Designing a minibinder for a ribosomal subunit interface protein

The target is a ribosomal subunit interface protein from Pseudomonadota. Its site spans several beta strands and their adjoining loops, a surface rich in polar and charged side chains. The binder is a helical miniprotein of 93 residues. Every structure and binding outcome here is a computational prediction, and none comes from an experiment.

Target sequence: MQIQLNTDRNIHGDDRMAEIARGIVTAGLGSLAGRLTRVEVHLQDVNGHKGGPDDIRCAMEARPEGLQPLSVTETAASVEAALKGATAKLRRVLESTFGKHDTRHPH

Starting binder sequence: MTEAERLKEALKEGLIKIGASDEKADLYLSSEIAMDFFADIFEKAKRDGDKEQQELLVKNIMSWLSNRAKGAGYRFSPEQKEKFMEFMRRLFQ

A model of the two together, with the target as the first chain:
Amino acid sequence: MQIQLNTDRNIHGDDRMAEIARGIVTAGLGSLAGRLTRVEVHLQDVNGHKGGPDDIRCAMEARPEGLQPLSVTETAASVEAALKGATAKLRRVLESTFGKHDTRHPH
Amino acid sequence: MTEAERLKEALKEGLIKIGASDEKADLYLSSEIAMDFFADIFEKAKRDGDKEQQELLVKNIMSWLSNRAKGAGYRFSPEQKEKFMEFMRRLFQ
């Protein structure tokens, strides 16, 4: 599974951040990670000065082998929280998609 | 026409100018979520005159397209990358 990270200027998207993102996505997907060829991760600091709402948007696009791409979006107060939240949404979509393929009678 | 659709059309023009076929350019750009992400940053960076963000975006789009092309079995030459990045820089002028 290949992971590509893209950020805006307000998020420091160096090799260290890319490794952190890879760790979070891999841990959150577990064994499902082995069924993906690529995950594209986009992080943006959408609004750091407003009170209340979340400031970090994470968009993920995953490419399951032989299937159409799937995408999710999550906003949160920090990069780590946005990554974890988006990964959890992606896992849920993947489990639904793969659950349909994995449930069959042994006959 | 949305900002994402406008950016996608501009990027397609640049890809064709560096030698990509119409079909391959469409393939490389086939991500609604990526186009929305890049278009939002593009419009803000252009509106604000944010030269650092403009250059970061040029590099990020080039890297993104390179990875998509590689997944489809094609590698842009260094000359193609430089021409495309210069094309993108002119979009901010």

In the starting model, the binder's third helix lays Ile33 and Phe37 against the target's strands. Its fourth helix adds polar bonds through Asn60, Trp64, Asn67 and Arg68, while its Asp50 and Glu52 pair with Arg9 in a target loop. Each mutation below is made in the binder and compared with the parent sequence, meaning the best design up to that point.

1. Does the binder bind the target better with Ile41Met? Prediction: No, worse. Ile41, in the third helix, rests against the target's Asp8, whereas the methionine mutant cannot be placed reliably on the target. A longer, more flexible chain may fit this spot less well than branched isoleucine, though there are no dependable new contacts to check. The parent sequence keeps Ile41.

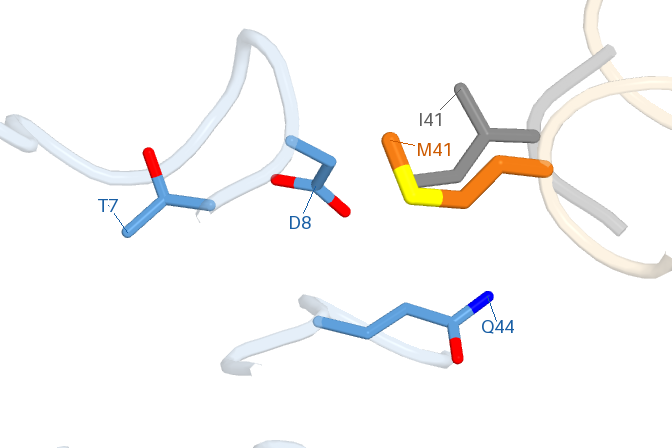
Ile41Met is shown near target Thr7, Asp8 and Gln44, with the old side chain in gray, the new one in orange and the target's residues in blue. These views use one predicted model apiece and draw its polar contacts as dashes; a bond that most other predictions lack is treated as absent in the text.

2. Would the Phe37Tyr mutant be a stronger or a weaker candidate for binding the target? Prediction: Stronger, it seems. Phe37, in the third helix, lies against target Asn6, Thr7, His42, Leu43 and Gln44. Tyrosine keeps these contacts except the one with Thr7, and adds hydrogen bonds to the backbone of Asn6 and Leu43. Its hydroxyl probably helps by satisfying polar backbone groups that phenylalanine can only cover. Phe37Tyr joins the parent sequence.

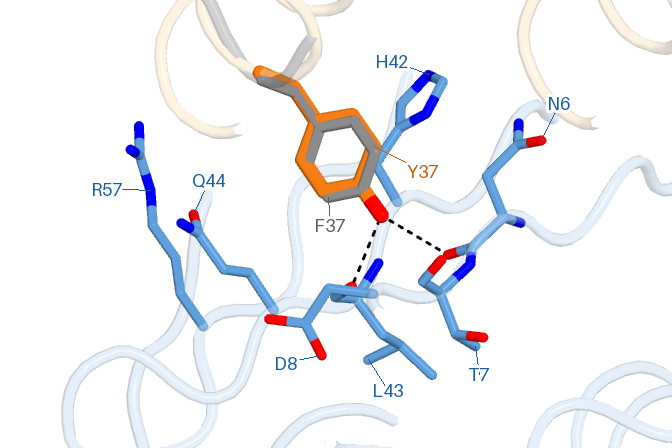
Phe37Tyr is shown among target residues including Asn6, Thr7, His42, Leu43 and Gln44.

3. Is binding to the target preserved, improved, or reduced following Asn60Asp? Prediction: Greatly reduced. Asn60, in the fourth helix, forms a hydrogen bond with the backbone of target Thr7, and the mutant yields no trustworthy complex. Aspartate has nearly the same shape but lacks the amide that lets asparagine donate a hydrogen bond. That loss, or the cost of burying a negative charge, could explain the drop. Asn60 stays.

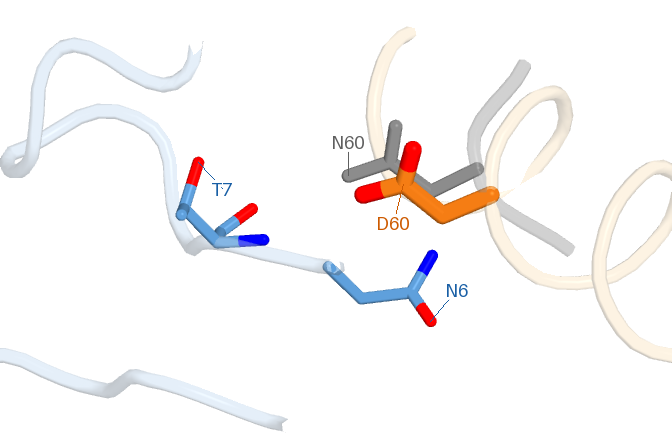
Asn60Asp is shown beside target Asn6 and Thr7.

4. Does Asp50Trp make the binder bind the target better? Prediction: No, worse. Asp50 sits in the loop between the third and fourth helices, where it touches target Arg9 and forms a salt bridge with it. With tryptophan, the binder's position becomes uncertain. An aromatic ring can stack against arginine, but here it seems a poor exchange for an opposite charge. The parent sequence is unchanged.

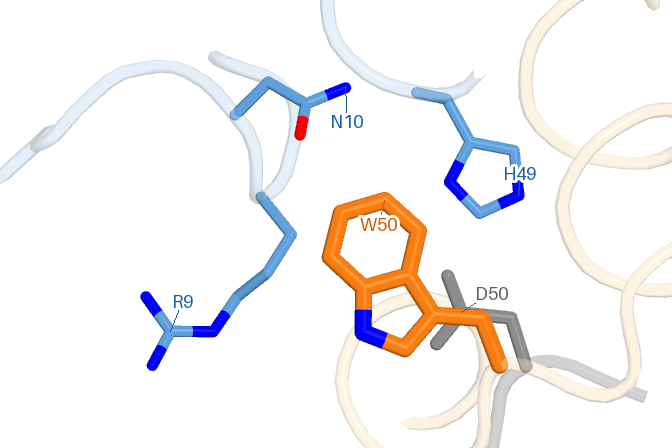
Asp50Trp is shown with target Arg9, Asn10 and His49.

5. Would Trp64Asn give a stronger or a weaker candidate for binding? Prediction: Much weaker, it seems. Trp64, in the fourth helix, donates a hydrogen bond to target Glu40, and no reliable arrangement emerges once it is replaced. Asparagine is also a donor, but it is probably too short to stand in for the ring nitrogen, and it fills far less space. Trp64 is retained.

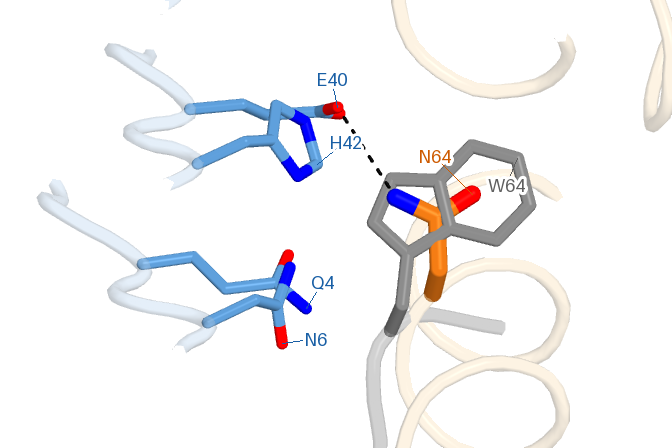
Trp64Asn is shown with target Gln4, Asn6, Glu40 and His42.

6. Is binding preserved, improved, or reduced following Asp50Leu? Prediction: Sharply reduced. Leucine cannot make the binder loop's salt bridge to target Arg9, and the modelled complex is again uncertain. Both leucine and tryptophan remove the negative charge, which suggests that charge matters here, although the contacts do not say why leucine fares worse. Asp50 remains.

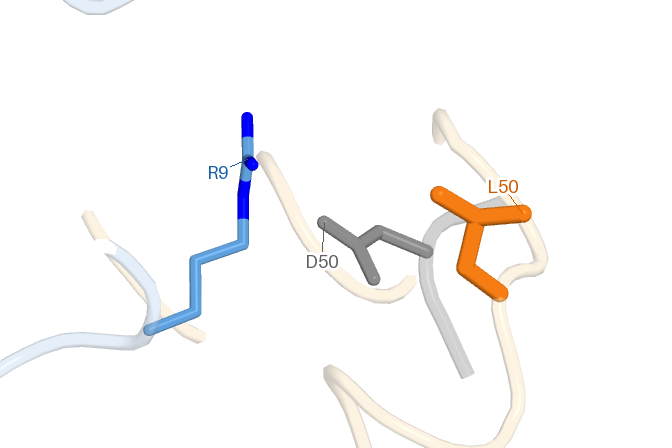
Asp50Leu is shown next to target Arg9.

7. Does the binder bind the target better with Gly71Trp? Prediction: No, about the same. Gly71, in the fourth helix, only grazes target Arg38, while tryptophan leans on both Arg38 and Gln2. Elsewhere, binder Lys44 gains a hydrogen bond to the backbone of target Val46, and binder Ile41 loses contact with target Asp8. There appears to be room for a large side chain, but little net reward for filling it. The mutation is not carried forward.

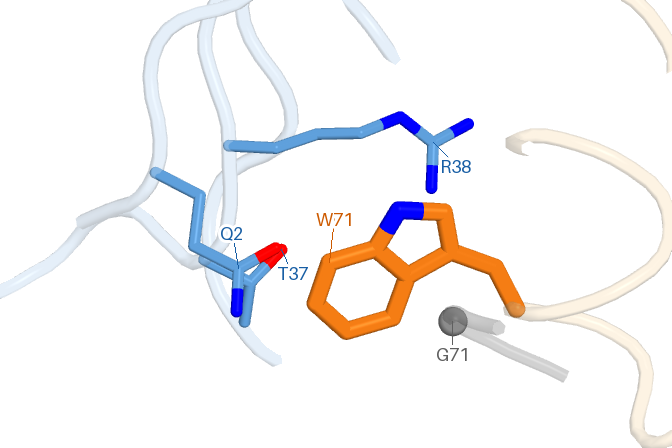
Gly71Trp is shown with target Gln2, Thr37 and Arg38.

8. Would the Ser63Asn mutant be a stronger or a weaker candidate for binding? Prediction: Neither; it seems equivalent. Ser63, in the fourth helix, has a hydrogen bond to target Gln4, which asparagine merely brushes. The bond apparently contributes little, as often happens when water can satisfy the same groups. The parent sequence keeps Ser63.

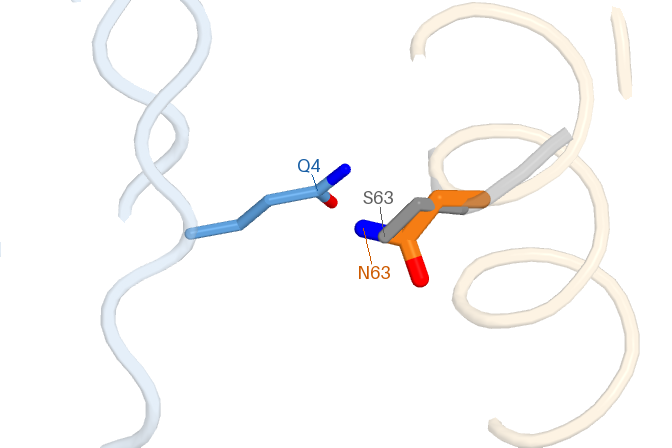
Ser63Asn is shown beside target Gln4.

9. Is binding preserved, improved, or reduced following Phe38Tyr? Prediction: Reduced. Phe38, in the third helix, makes only glancing contact with target Asn6 and His42. Tyrosine sits more fully against His42, and binder Lys44 gains a hydrogen bond to the backbone of target Val46. These gains do not explain the result. One possibility is that this hydroxyl, unlike that of binder Tyr37, sheds water without finding a bonding partner on the target. Phe38 stays.

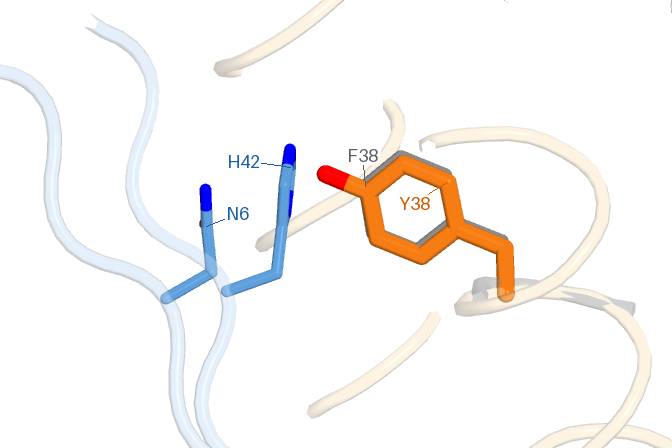
Phe38Tyr is shown with target Asn6 and His42.

10. Does the binder bind better with Ile41Gln? Prediction: No, far worse. In the parent sequence, Ile41 nestles against target Asp8 and Gln44, but the glutamine mutant has no dependable placement. Taken with the methionine result, this suggests a preference for a compact, branched, nonpolar side chain, with glutamine's polarity adding a further penalty. Ile41 is kept.

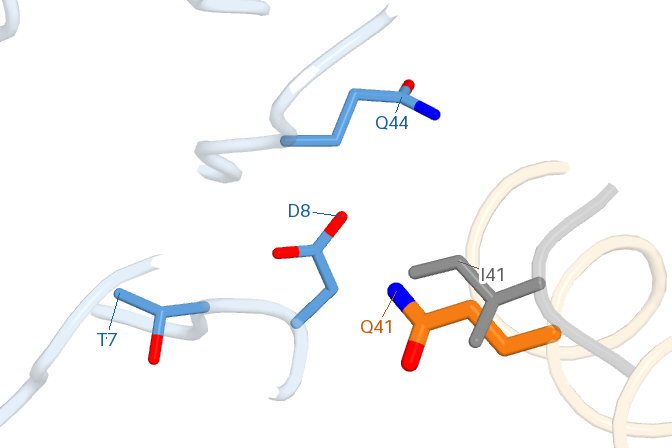
Ile41Gln is shown with target Thr7, Asp8 and Gln44.

11. Would the Gly71Asp mutant be a stronger or a weaker candidate for binding? Prediction: Stronger, it seems. Aspartate turns glycine's faint contact with target Arg38 into a salt bridge, and binder Arg68 no longer sits close to the like charge of Arg38. Binder Ile41 loses its contact with target Asp8, and binder Gln53 its hydrogen bond to the backbone of target Arg9. Since tryptophan reaches Arg38 without benefit, better charge matching is the likely source of the gain. Gly71Asp joins Phe37Tyr in the parent sequence.

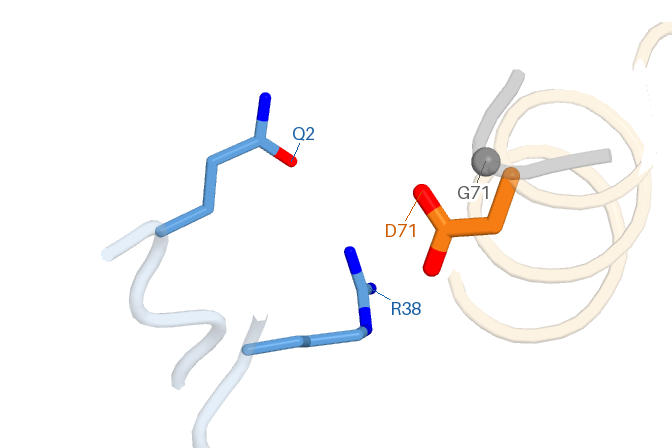
Gly71Asp is shown with target Gln2 and Arg38.

12. Is binding preserved, improved, or reduced following Ser31Asn? Prediction: Reduced. Ser31, in the loop before the third helix, forms a hydrogen bond with target Glu61. Asparagine keeps it and also bonds to target Ser71, while binder Gln53 regains its bond to the backbone of target Arg9. However, binder Tyr37 no longer rests on target Asn6, and binder Arg68 loses its salt bridge to target Glu40. These more distant losses may outweigh the gains. Ser31 remains.

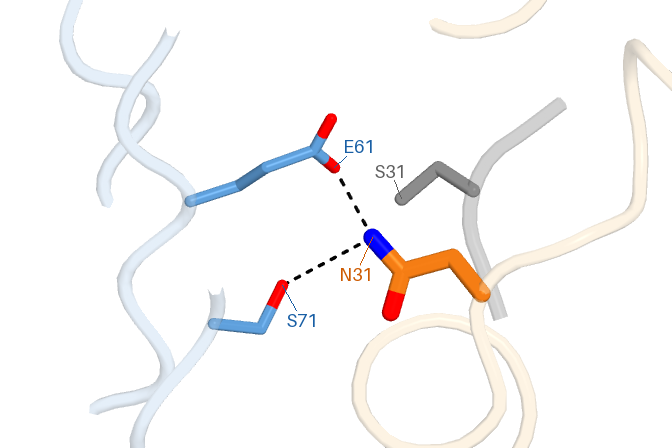
Ser31Asn is shown with target Glu61 and Ser71.

13. Does the binder bind the target better with Ala34Met? Prediction: Yes, far better. Ala34, in the third helix, hardly reaches target His42, whereas methionine stretches across His42 and Ala59. Binder Tyr37 gains contact with target Arg57 and Ala59, and binder Gln53 recovers its bond to the backbone of target Arg9. In exchange, the binder gives up the hydrogen bonds from Ser31 to target Glu61 and from Tyr37 to the backbone of target Asn6, along with the contact of Ile33 with target Ala59. Methionine probably fills a gap that alanine leaves open, letting the helix sit more snugly on the strands. Ala34Met enters the parent sequence.

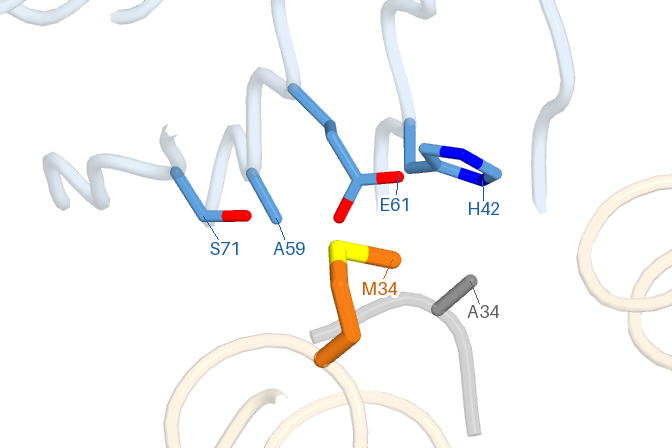
Ala34Met is shown with target His42, Ala59, Glu61 and Ser71.

14. Would Leu56Val give a stronger or a weaker candidate for binding? Prediction: Neither; it seems equivalent. Leu56, in the fourth helix, touches target Asp8 and Arg9, and the shorter valine reaches only Asp8. The lost contact may be dispensable because binder Asp50, Glu52 and Gln53 already engage that arginine. The parent sequence keeps Leu56.

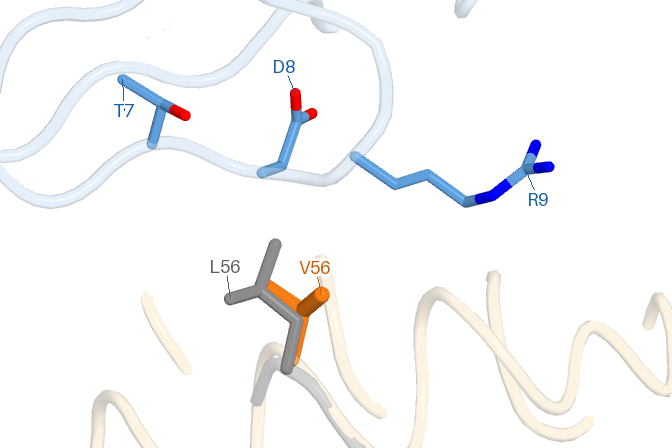
Leu56Val is shown with target Thr7, Asp8 and Arg9.

15. Is binding preserved, improved, or reduced following Tyr37Thr? Prediction: Reduced. Tyr37 covers target His42, Leu43, Gln44, Arg57 and Ala59, and bonds to the Leu43 backbone. Threonine keeps only the Ala59 contact. Binder Met34 shifts from target Ala59 to Glu61, and binder Phe38 settles against target His42, apparently without making up the loss. Threonine has a hydroxyl too, so tyrosine's advantage likely lies in its reach and broad ring. Tyr37 is retained.

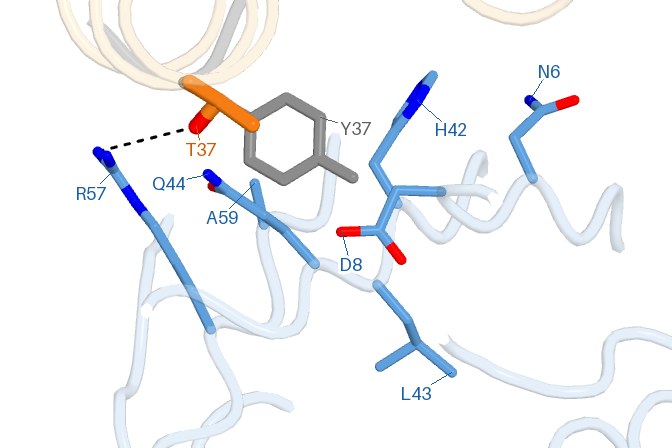
Tyr37Thr is shown among target residues including His42, Leu43, Gln44, Arg57 and Ala59.

16. Does the binder bind the target better with Asn67Ala? Prediction: No, worse. Asn67, in the fourth helix, forms hydrogen bonds with target Gln4 and Glu40 and lies against Arg38 and Glu40. Alanine only skims target Glu40 and Arg63. Binder Ser63 picks up a bond to target Gln4, but binder Asp71 loses its salt bridge to target Arg38. The amide thus seems to support a polar network that extends beyond its own bonds. Asn67 stays.

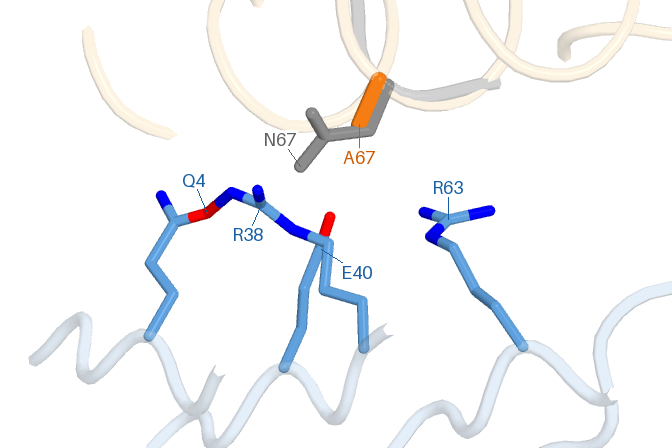
Asn67Ala is shown with target Gln4, Arg38, Glu40 and Arg63.

The best design overall carries Ala34Met, Phe37Tyr and Gly71Asp. It is predicted to bind far better than the starting design, and its interface is modelled with confidence.

Final binder sequence: MTEAERLKEALKEGLIKIGASDEKADLYLSSEIMMDYFADIFEKAKRDGDKEQQELLVKNIMSWLSNRAKDAGYRFSPEQKEKFMEFMRRLFQ

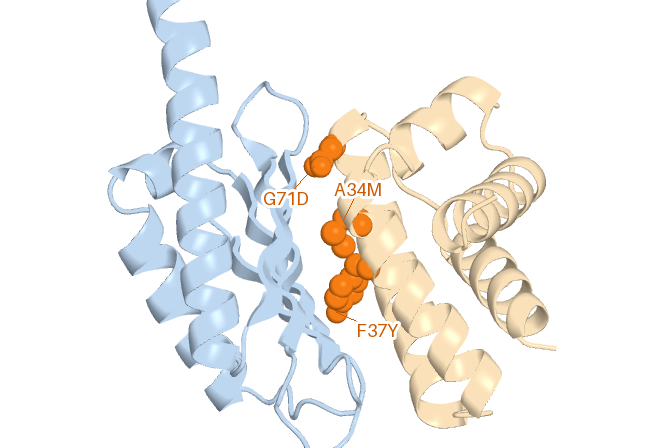
The whole final complex is shown with the target in pale blue, the binder in pale orange and the side chains changed by Ala34Met, Phe37Tyr and Gly71Asp as orange spheres.

What does this target want from a binder? Along the binder's third helix, the predictions favor close, largely nonpolar packing. That means methionine at position 34 over target His42 and Ala59, tyrosine at 37 to span the strands and bond to the backbone of target Leu43, and branched isoleucine at 41 against target Gln44.

Around this patch, they favor matched charges and hydrogen bonds. Binder Asp50 pairs with target Arg9, and binder Asp71 with target Arg38 and, in the final model, Arg63. Neutral amides suit binder position 60, facing the backbone of target Thr7, and position 67, facing target Gln4 and Glu40. The large donor side chain of binder Trp64 is also preferred, its target partner being Glu40 at the start and Glu61 at the end.

The predictions argue against making binder position 50 hydrophobic, putting an acid at 60, shrinking 37, 64 or 67, or using a longer, unbranched chain at 41. Asparagine at 63 and valine at 56 are tolerated without benefit. Asparagine at 31 and tyrosine at 38 are best avoided, since both add local contact yet lower predicted binding.